Engineer: Which surface does this 71-residue minibinder cover on its target, a DUF541 domain-containing protein from Halobacteria?

The target sequence is MEMEFAVSRDGTTLVTLHEGSDTTAKDEAQTELETTLEELAADGSITDWTVVDAEVYEPPTAPFDPYTISVSFTATVTVEADGERRAVEAGAAEIDEALEDAGVEPVSYTASPTAAAV

The starting binder is STPMERGVAFARELLKENQNDLEIIKETRDFLEFLLEAMPSAPMTGLARRRLTRIAKYFLDWARRRIAELQ

Analyst: It covers an acidic helix face bearing the target's Glu28, Glu32 and Glu39, a strand and loop from Leu17 to Glu19, and loops at Phe64 and Gly103. The binder's third helix makes most of the contacts, while its first helix helps surround target Phe64. Every structure and outcome here reflects a computed view of the interface, and none is a laboratory measurement.

Engineer: Each step swaps binder residues in the parent sequence, meaning the best design so far. What happens with Thr45Ile and Ile55Asp?

Analyst: The pair ranks far higher and becomes the parent sequence. On the third helix, Ile55 rests against target His18, whereas Asp55 hydrogen-bonds to it. In the preceding loop, Ile45 grazes target Ala102 and Gly103, where threonine has no lasting contact. Binder Arg12 loses its bonds to the target's Phe64 backbone and Asp65. A polar partner plausibly suits the histidine, but neither swap can take the credit alone.

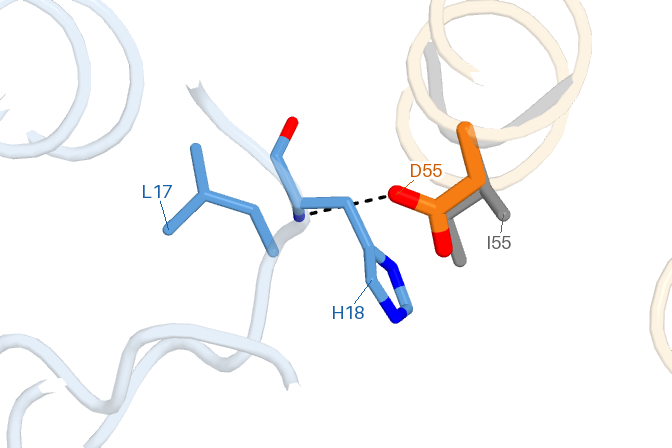
Ile55Asp beside target Leu17 and His18, with the old side chain gray, the new one orange and target residues blue. Here and below, any dashes link polar atoms that lie close in one sampled model; the text counts only contacts that most of the models share.

Engineer: What about Ile45Gln with Arg54Tyr?

Analyst: That comes out behind in the prediction. Gln45 gives up the loop's light contact. On the third helix, Arg54 only brushes target Glu19, Glu28 and Glu32, while Tyr54 lies against the first two and hydrogen-bonds to Glu19. The salt bridge to target Glu32 passes from binder Arg51 to Arg50. Removing a positive charge among these glutamates may cost more than the ring adds.

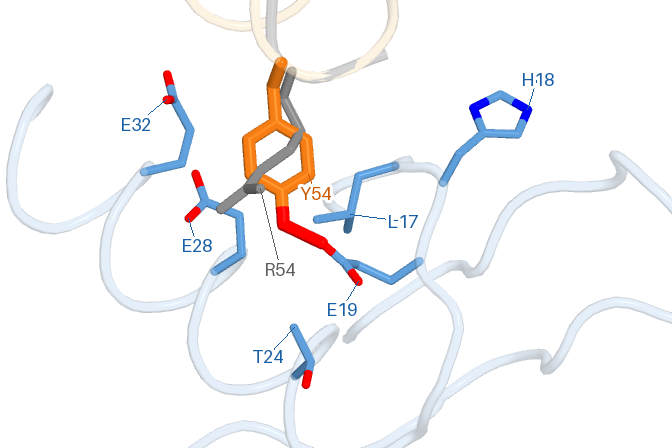
Arg54Tyr with target Glu19, Glu28 and Glu32.

Engineer: And Lys16Arg with Tyr58Ser?

Analyst: This variant ranks lower. Arg16, on the first helix, keeps lysine's contact with target Phe64 and adds a salt bridge to Asp65. On the third helix, however, Tyr58 covers target His18 and Glu19, and the small serine scarcely reaches His18. The missing ring is the likelier cause.

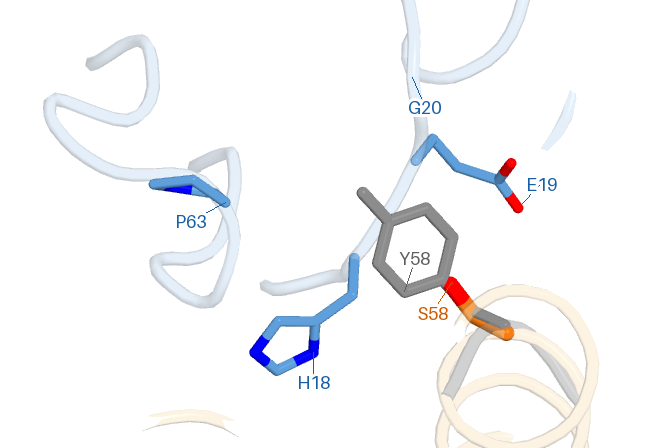
Tyr58Ser near target His18, Glu19, Gly20 and Pro63.

Engineer: How do Ile45Asn and Arg50His fare?

Analyst: They rank about level with the parent sequence, which stays. Asn45 loses the faint touch on target Ala102 and Gly103. Arg50, on the third helix, hydrogen-bonds to target Thr36 and pairs with Glu39, while histidine merely skims Glu28 and Glu32. Those arginine bonds seem to matter less than their appearance suggests.

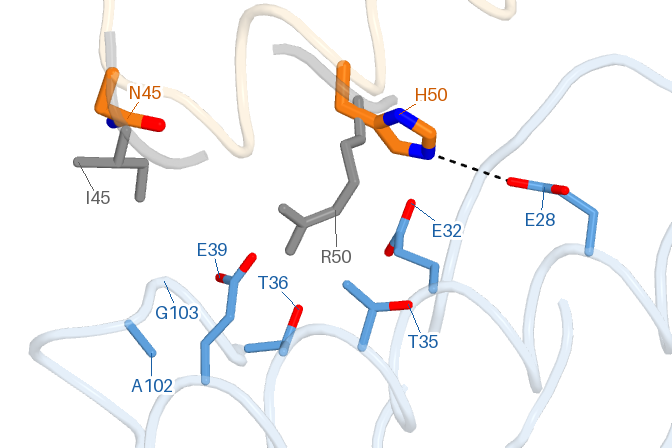
Arg50His and Ile45Asn with target Glu28, Glu32, Thr36, Glu39, Ala102 and Gly103.

Engineer: What do Gln19Ala and Arg51Pro do?

Analyst: They are predicted to impair binding severely. In the parent sequence, loop residue Gln19 leans on target Phe64, and Arg51 lies along target Glu32 in a salt bridge. The variant cannot be placed reliably, so its contacts are unknown. Proline removes the charge and lacks the backbone hydrogen a helix needs, so it may distort the third helix.

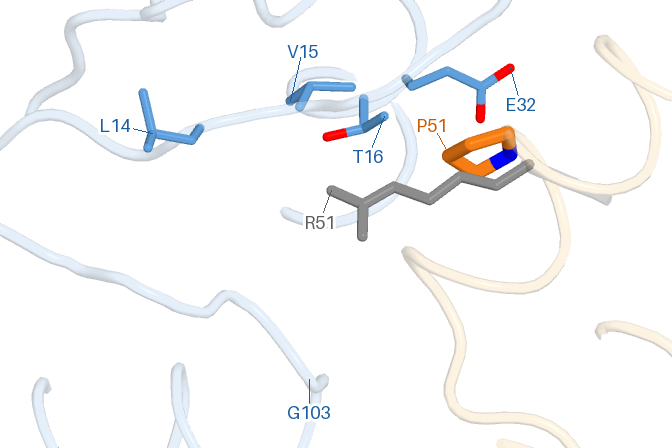
Arg51Pro with target Val15, Thr16, Glu32 and Gly103.

Engineer: What about Gly46Pro?

Analyst: It comes out ahead in the prediction and is carried forward. Gly46 has no stable partner, and Pro46 just grazes target Glu39, which hardly explains the gain. This position sits at the start of the third helix, where proline fits well, so replacing flexible glycine may steady the helix.

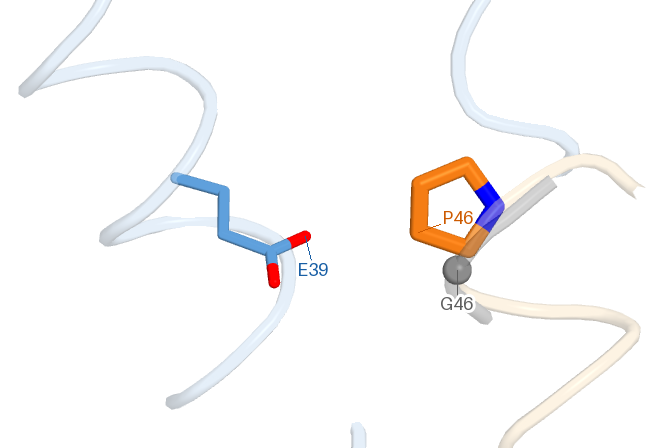
Gly46Pro beside target Glu39.

Engineer: How does Ile45Ala with Arg51Pro compare?

Analyst: It ranks far lower. Ala45 loses a light touch on target Asp101 and Ala102. Pro51 hardly reaches target Glu32, and binder Arg50 takes over the salt bridge. Binder Leu47 also comes away from target Glu32, Gly103 and Val104, suggesting that a proline this far into the helix disturbs the neighboring turn.

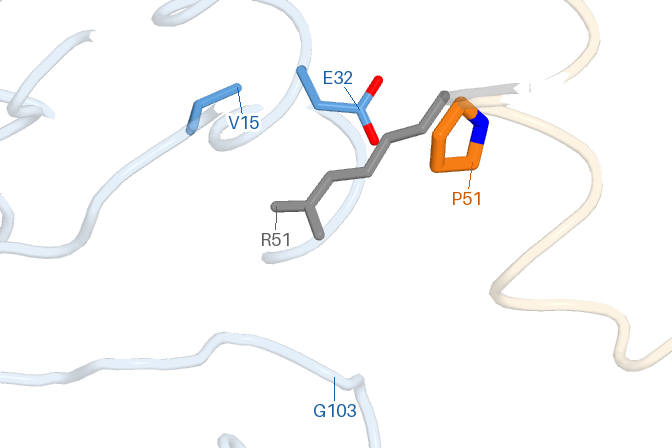
Arg51Pro near target Val15, Glu32 and Gly103.

Engineer: And Arg51Lys with Phe59Leu?

Analyst: The combination is computed to be strongly unfavorable, and no dependable arrangement of the complex emerges. Arg51 normally pairs with target Glu32, while Phe59, further along the third helix, touches target His18 and Phe64. Lysine keeps the charge and leucine the hydrophobicity, so shape probably matters at one or both positions.

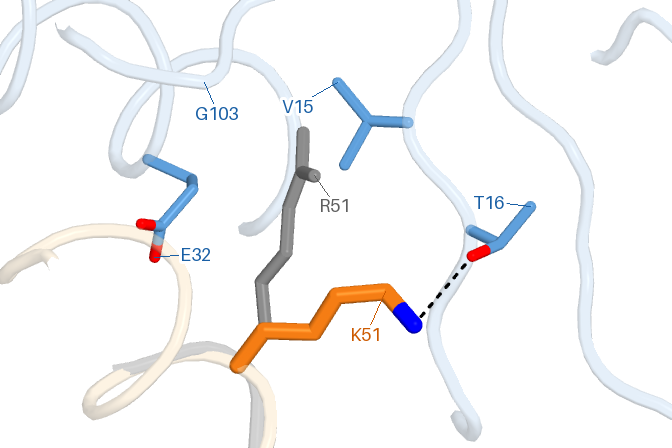
Arg51Lys with target Val15, Thr16, Glu32 and Gly103.

Engineer: What comes of Asp21Asn and Arg64Lys?

Analyst: The ranking is essentially unchanged, and neither is kept. Binder position 21 is in a loop and binder position 64 is on the third helix. Neither engages the target steadily before or after these mild swaps.

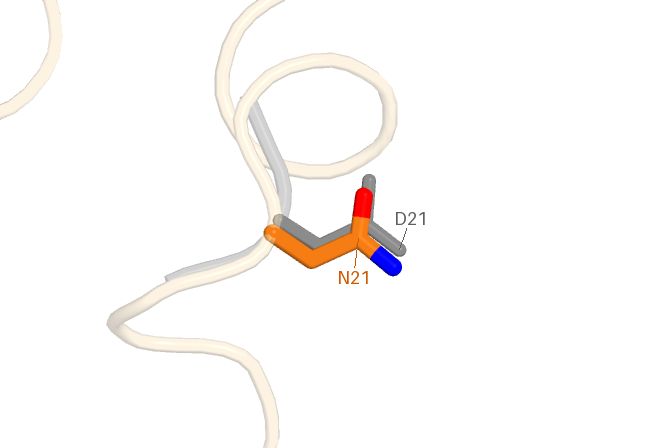
Asp21Asn, with no target residue close enough to draw.

Engineer: What about Arg12Asp with Leu47Val?

Analyst: That falls far behind in the prediction. On the first helix, Arg12 lies against target Phe64, which the short aspartate only brushes. Leu47 spans target Glu32, Gly103 and Val104, but valine retains just Gly103. Lost reach at either site could be responsible, as could added negative charge near an acidic target.

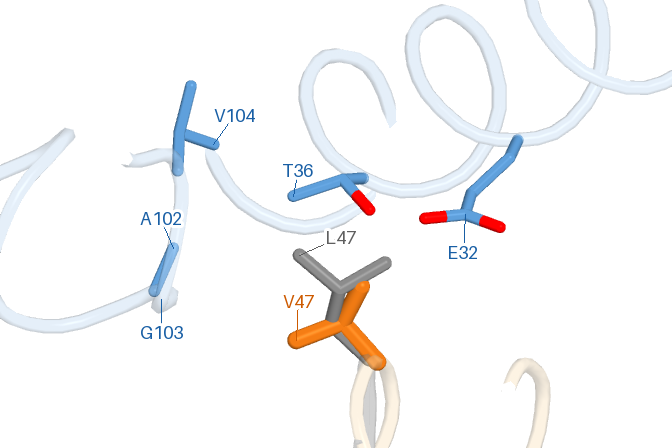
Leu47Val with target Glu32, Gly103 and Val104.

Engineer: How do Leu15Phe and Ala38Val rank?

Analyst: About the same, so the parent sequence stands. Leucine and phenylalanine at first-helix position 15 both offer target Phe64 a hydrophobic surface. Position 38, on the second helix, has no regular target contact with either side chain.

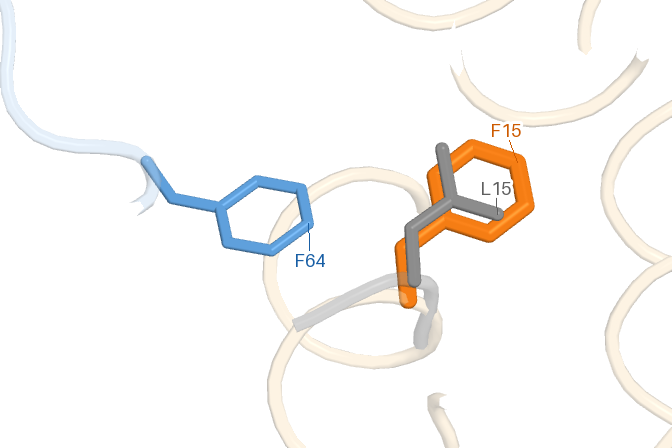
Leu15Phe beside target Phe64.

Engineer: And Asn20Asp?

Analyst: It makes no appreciable difference to the prediction and is not retained. The swap adds a negative charge in a binder loop, where neither residue holds on to the target.

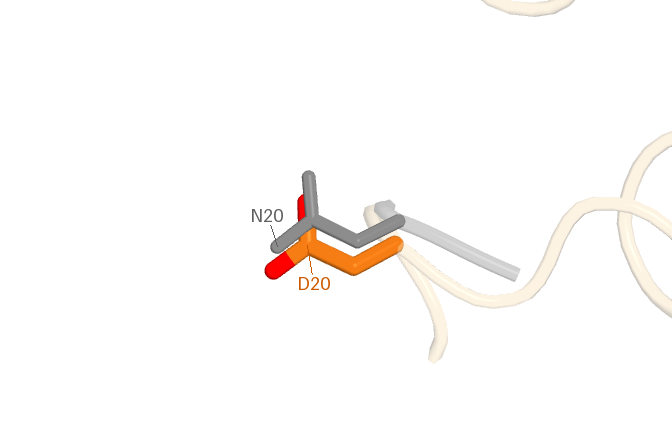
Asn20Asp, with no target residue near enough to show.

Engineer: What does Pro3Arg do?

Analyst: It roughly ties with the parent sequence, which remains. Both residues sit early in the first helix without a target partner, so extra positive charge there seems to offer nothing.

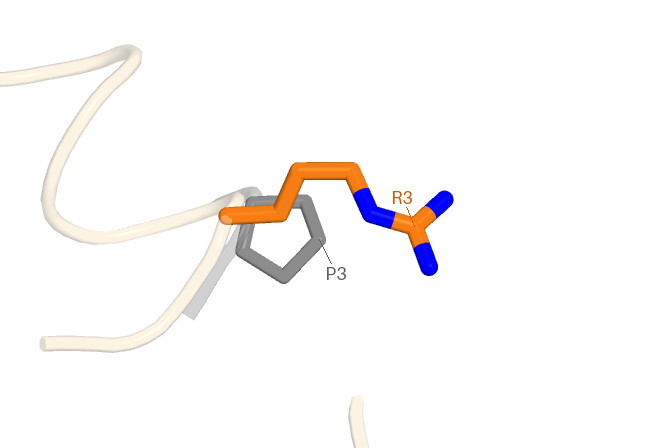
Pro3Arg, with no target residue within drawing range.

Engineer: What happens with Tyr58Asn and Phe59Ile?

Analyst: They are predicted to impair binding. Asn58 replaces tyrosine's packing with hydrogen bonds to the target's His18 backbone and Glu19. Ile59 loses phenylalanine's contacts with target His18 and Phe64. That histidine also trades its hydrogen bond with binder Asp55 for one with Arg12. The new polar contacts apparently cannot make up for the aromatic surfaces.

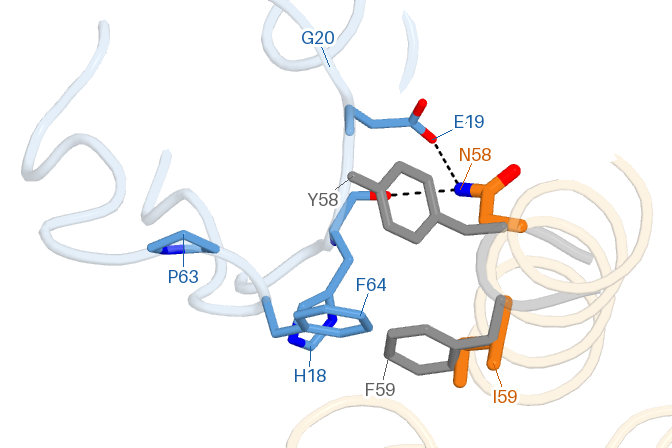
Tyr58Asn and Phe59Ile with target His18, Glu19 and Phe64.

Engineer: How about Arg54Tyr with Phe59Leu?

Analyst: This ranks far lower, with no trustworthy placement on the target. In the parent sequence, Arg54 now rests on target Leu17 and forms a salt bridge with Glu32, while Phe59 spans target His18 and Phe64. Both variants containing Leu59 lack a reliable pose, which points toward the phenylalanine, although each carries another swap.

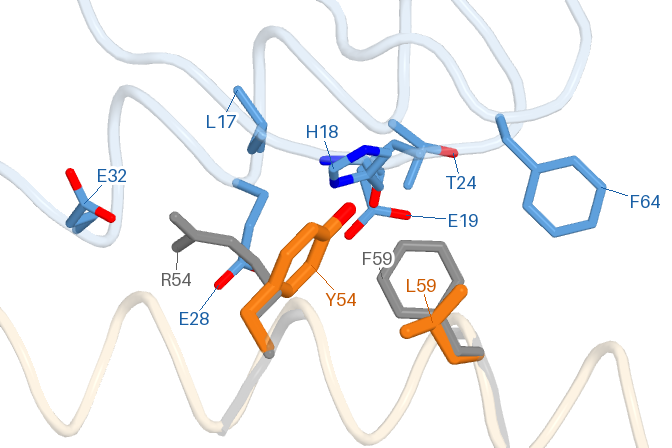
Arg54Tyr and Phe59Leu laid onto the earlier design's pose, with target Leu17, His18, Glu32 and Phe64.

Engineer: And Leu22Ile with Trp62Tyr?

Analyst: The pair is computed to be about neutral and is left out. Position 22, on the second helix, makes no sustained target contact either way. On the third helix, Tyr62 meets target Phe64 as tryptophan does, suggesting that either aromatic side chain serves.

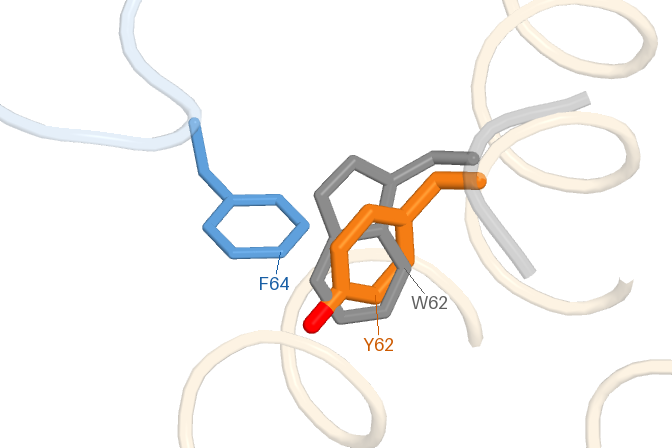
Trp62Tyr beside target Phe64.

Engineer: What about Leu15Ala and Asp55His?

Analyst: They come out behind in the prediction. Ala15 still touches target Phe64, though with a smaller side chain. His55 hydrogen-bonds to the backbone of target Thr16, replacing aspartate's bond to His18. Either reduced hydrophobic bulk or the change of partner could account for the drop.

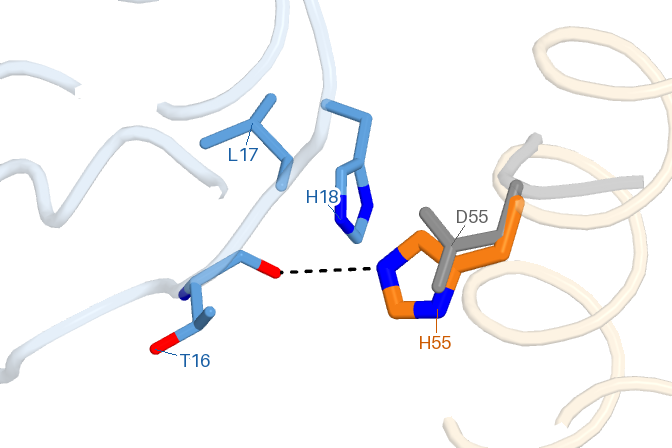
Asp55His with target Thr16, Leu17 and His18.

Engineer: How do Arg12Met and Leu52Ala fare?

Analyst: They are predicted to improve binding, and both enter the parent sequence. Met12 lies against target Phe64 as arginine does, and third-helix position 52 has no persistent target contact before or after. Binder Asp55 even loses its hydrogen bond to target His18, so the contacts don't explain the gain. Uncharged methionine may suit the ring better, or alanine may change how the binder's helices settle.

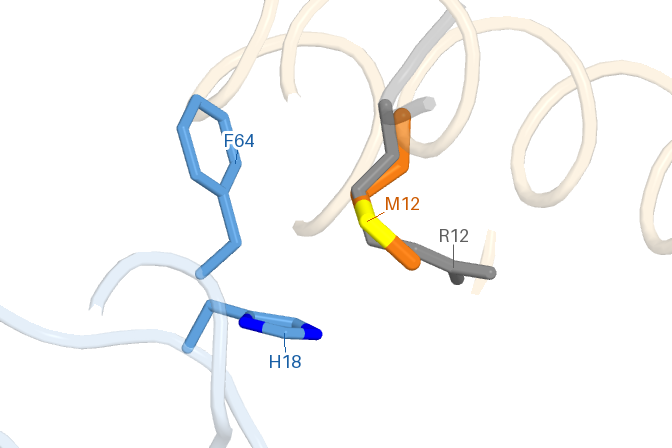
Arg12Met with target His18 and Phe64.

Engineer: What comes of Arg51His with Arg54Asn?

Analyst: That is computed to be unfavorable, so the parent sequence holds. His51 still touches target Glu32, with a hydrogen bond replacing the salt bridge. Asn54 leaves target Leu17 and Glu32 for a hydrogen bond to the His18 backbone, and binder Asp55 regains its bond to that histidine. Neutral hydrogen bonds appear to be a poor substitute for charge pairing here.

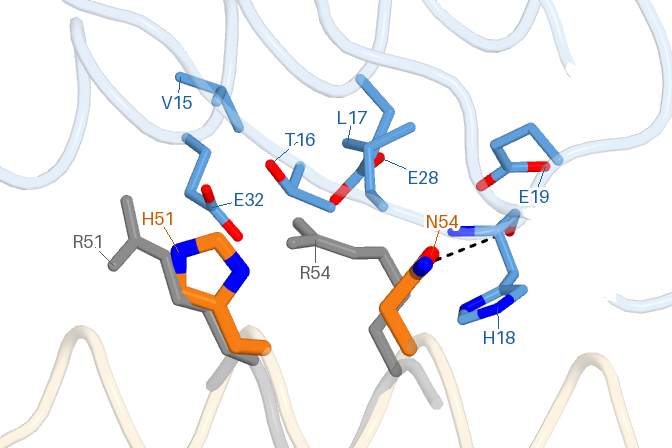
Arg54Asn and Arg51His with target Leu17, His18 and Glu32.

Engineer: Which design ranks highest overall?

Analyst: The one carrying Arg12Met, Thr45Ile, Gly46Pro, Leu52Ala and Ile55Asp. It ranks far above the start, and its interface is predicted with confidence.

Its sequence is STPMERGVAFAMELLKENQNDLEIIKETRDFLEFLLEAMPSAPMIPLARRRATRDAKYFLDWARRRIAELQ

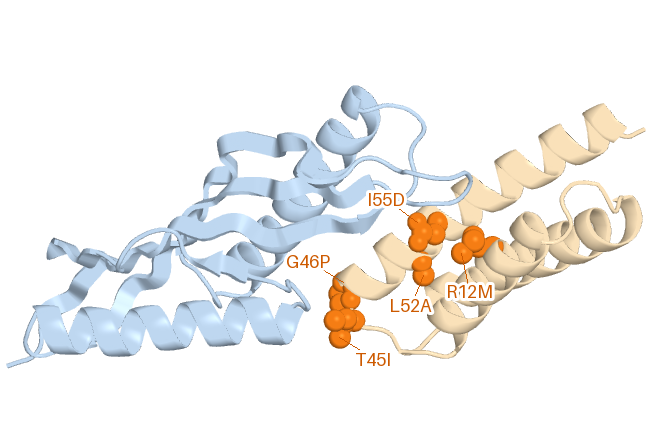
The whole final complex, with the target pale blue, the binder pale orange and side chains that differ from the start as orange spheres.

Engineer: So what does this target want from a binder?

Analyst: The predictions favor arginines at binder positions 51 and 54 facing target Glu32, with Leu47 reaching target Gly103 and Val104. They also favor aromatic rings at binder positions 58 and 59 over target His18. Most of this evidence comes from paired swaps, so individual roles are inferred.

Target Phe64 is surrounded by the binder's Met12, Leu15, Lys16, Gln19, Phe59 and Trp62, with phenylalanine tolerated at 15 and tyrosine at 62. Binder Arg50 looks replaceable. Asp55 belongs to the pair with the largest gain, though the best design does without its hydrogen bond. Proline is favored at 46, where the third helix begins.

The predictions argue against proline at 51, removing the positive charges at 51 and 54, combining aspartate at 12 with a shorter side chain at 47, and giving up the rings at 58 and 59, even when new hydrogen bonds appear in exchange.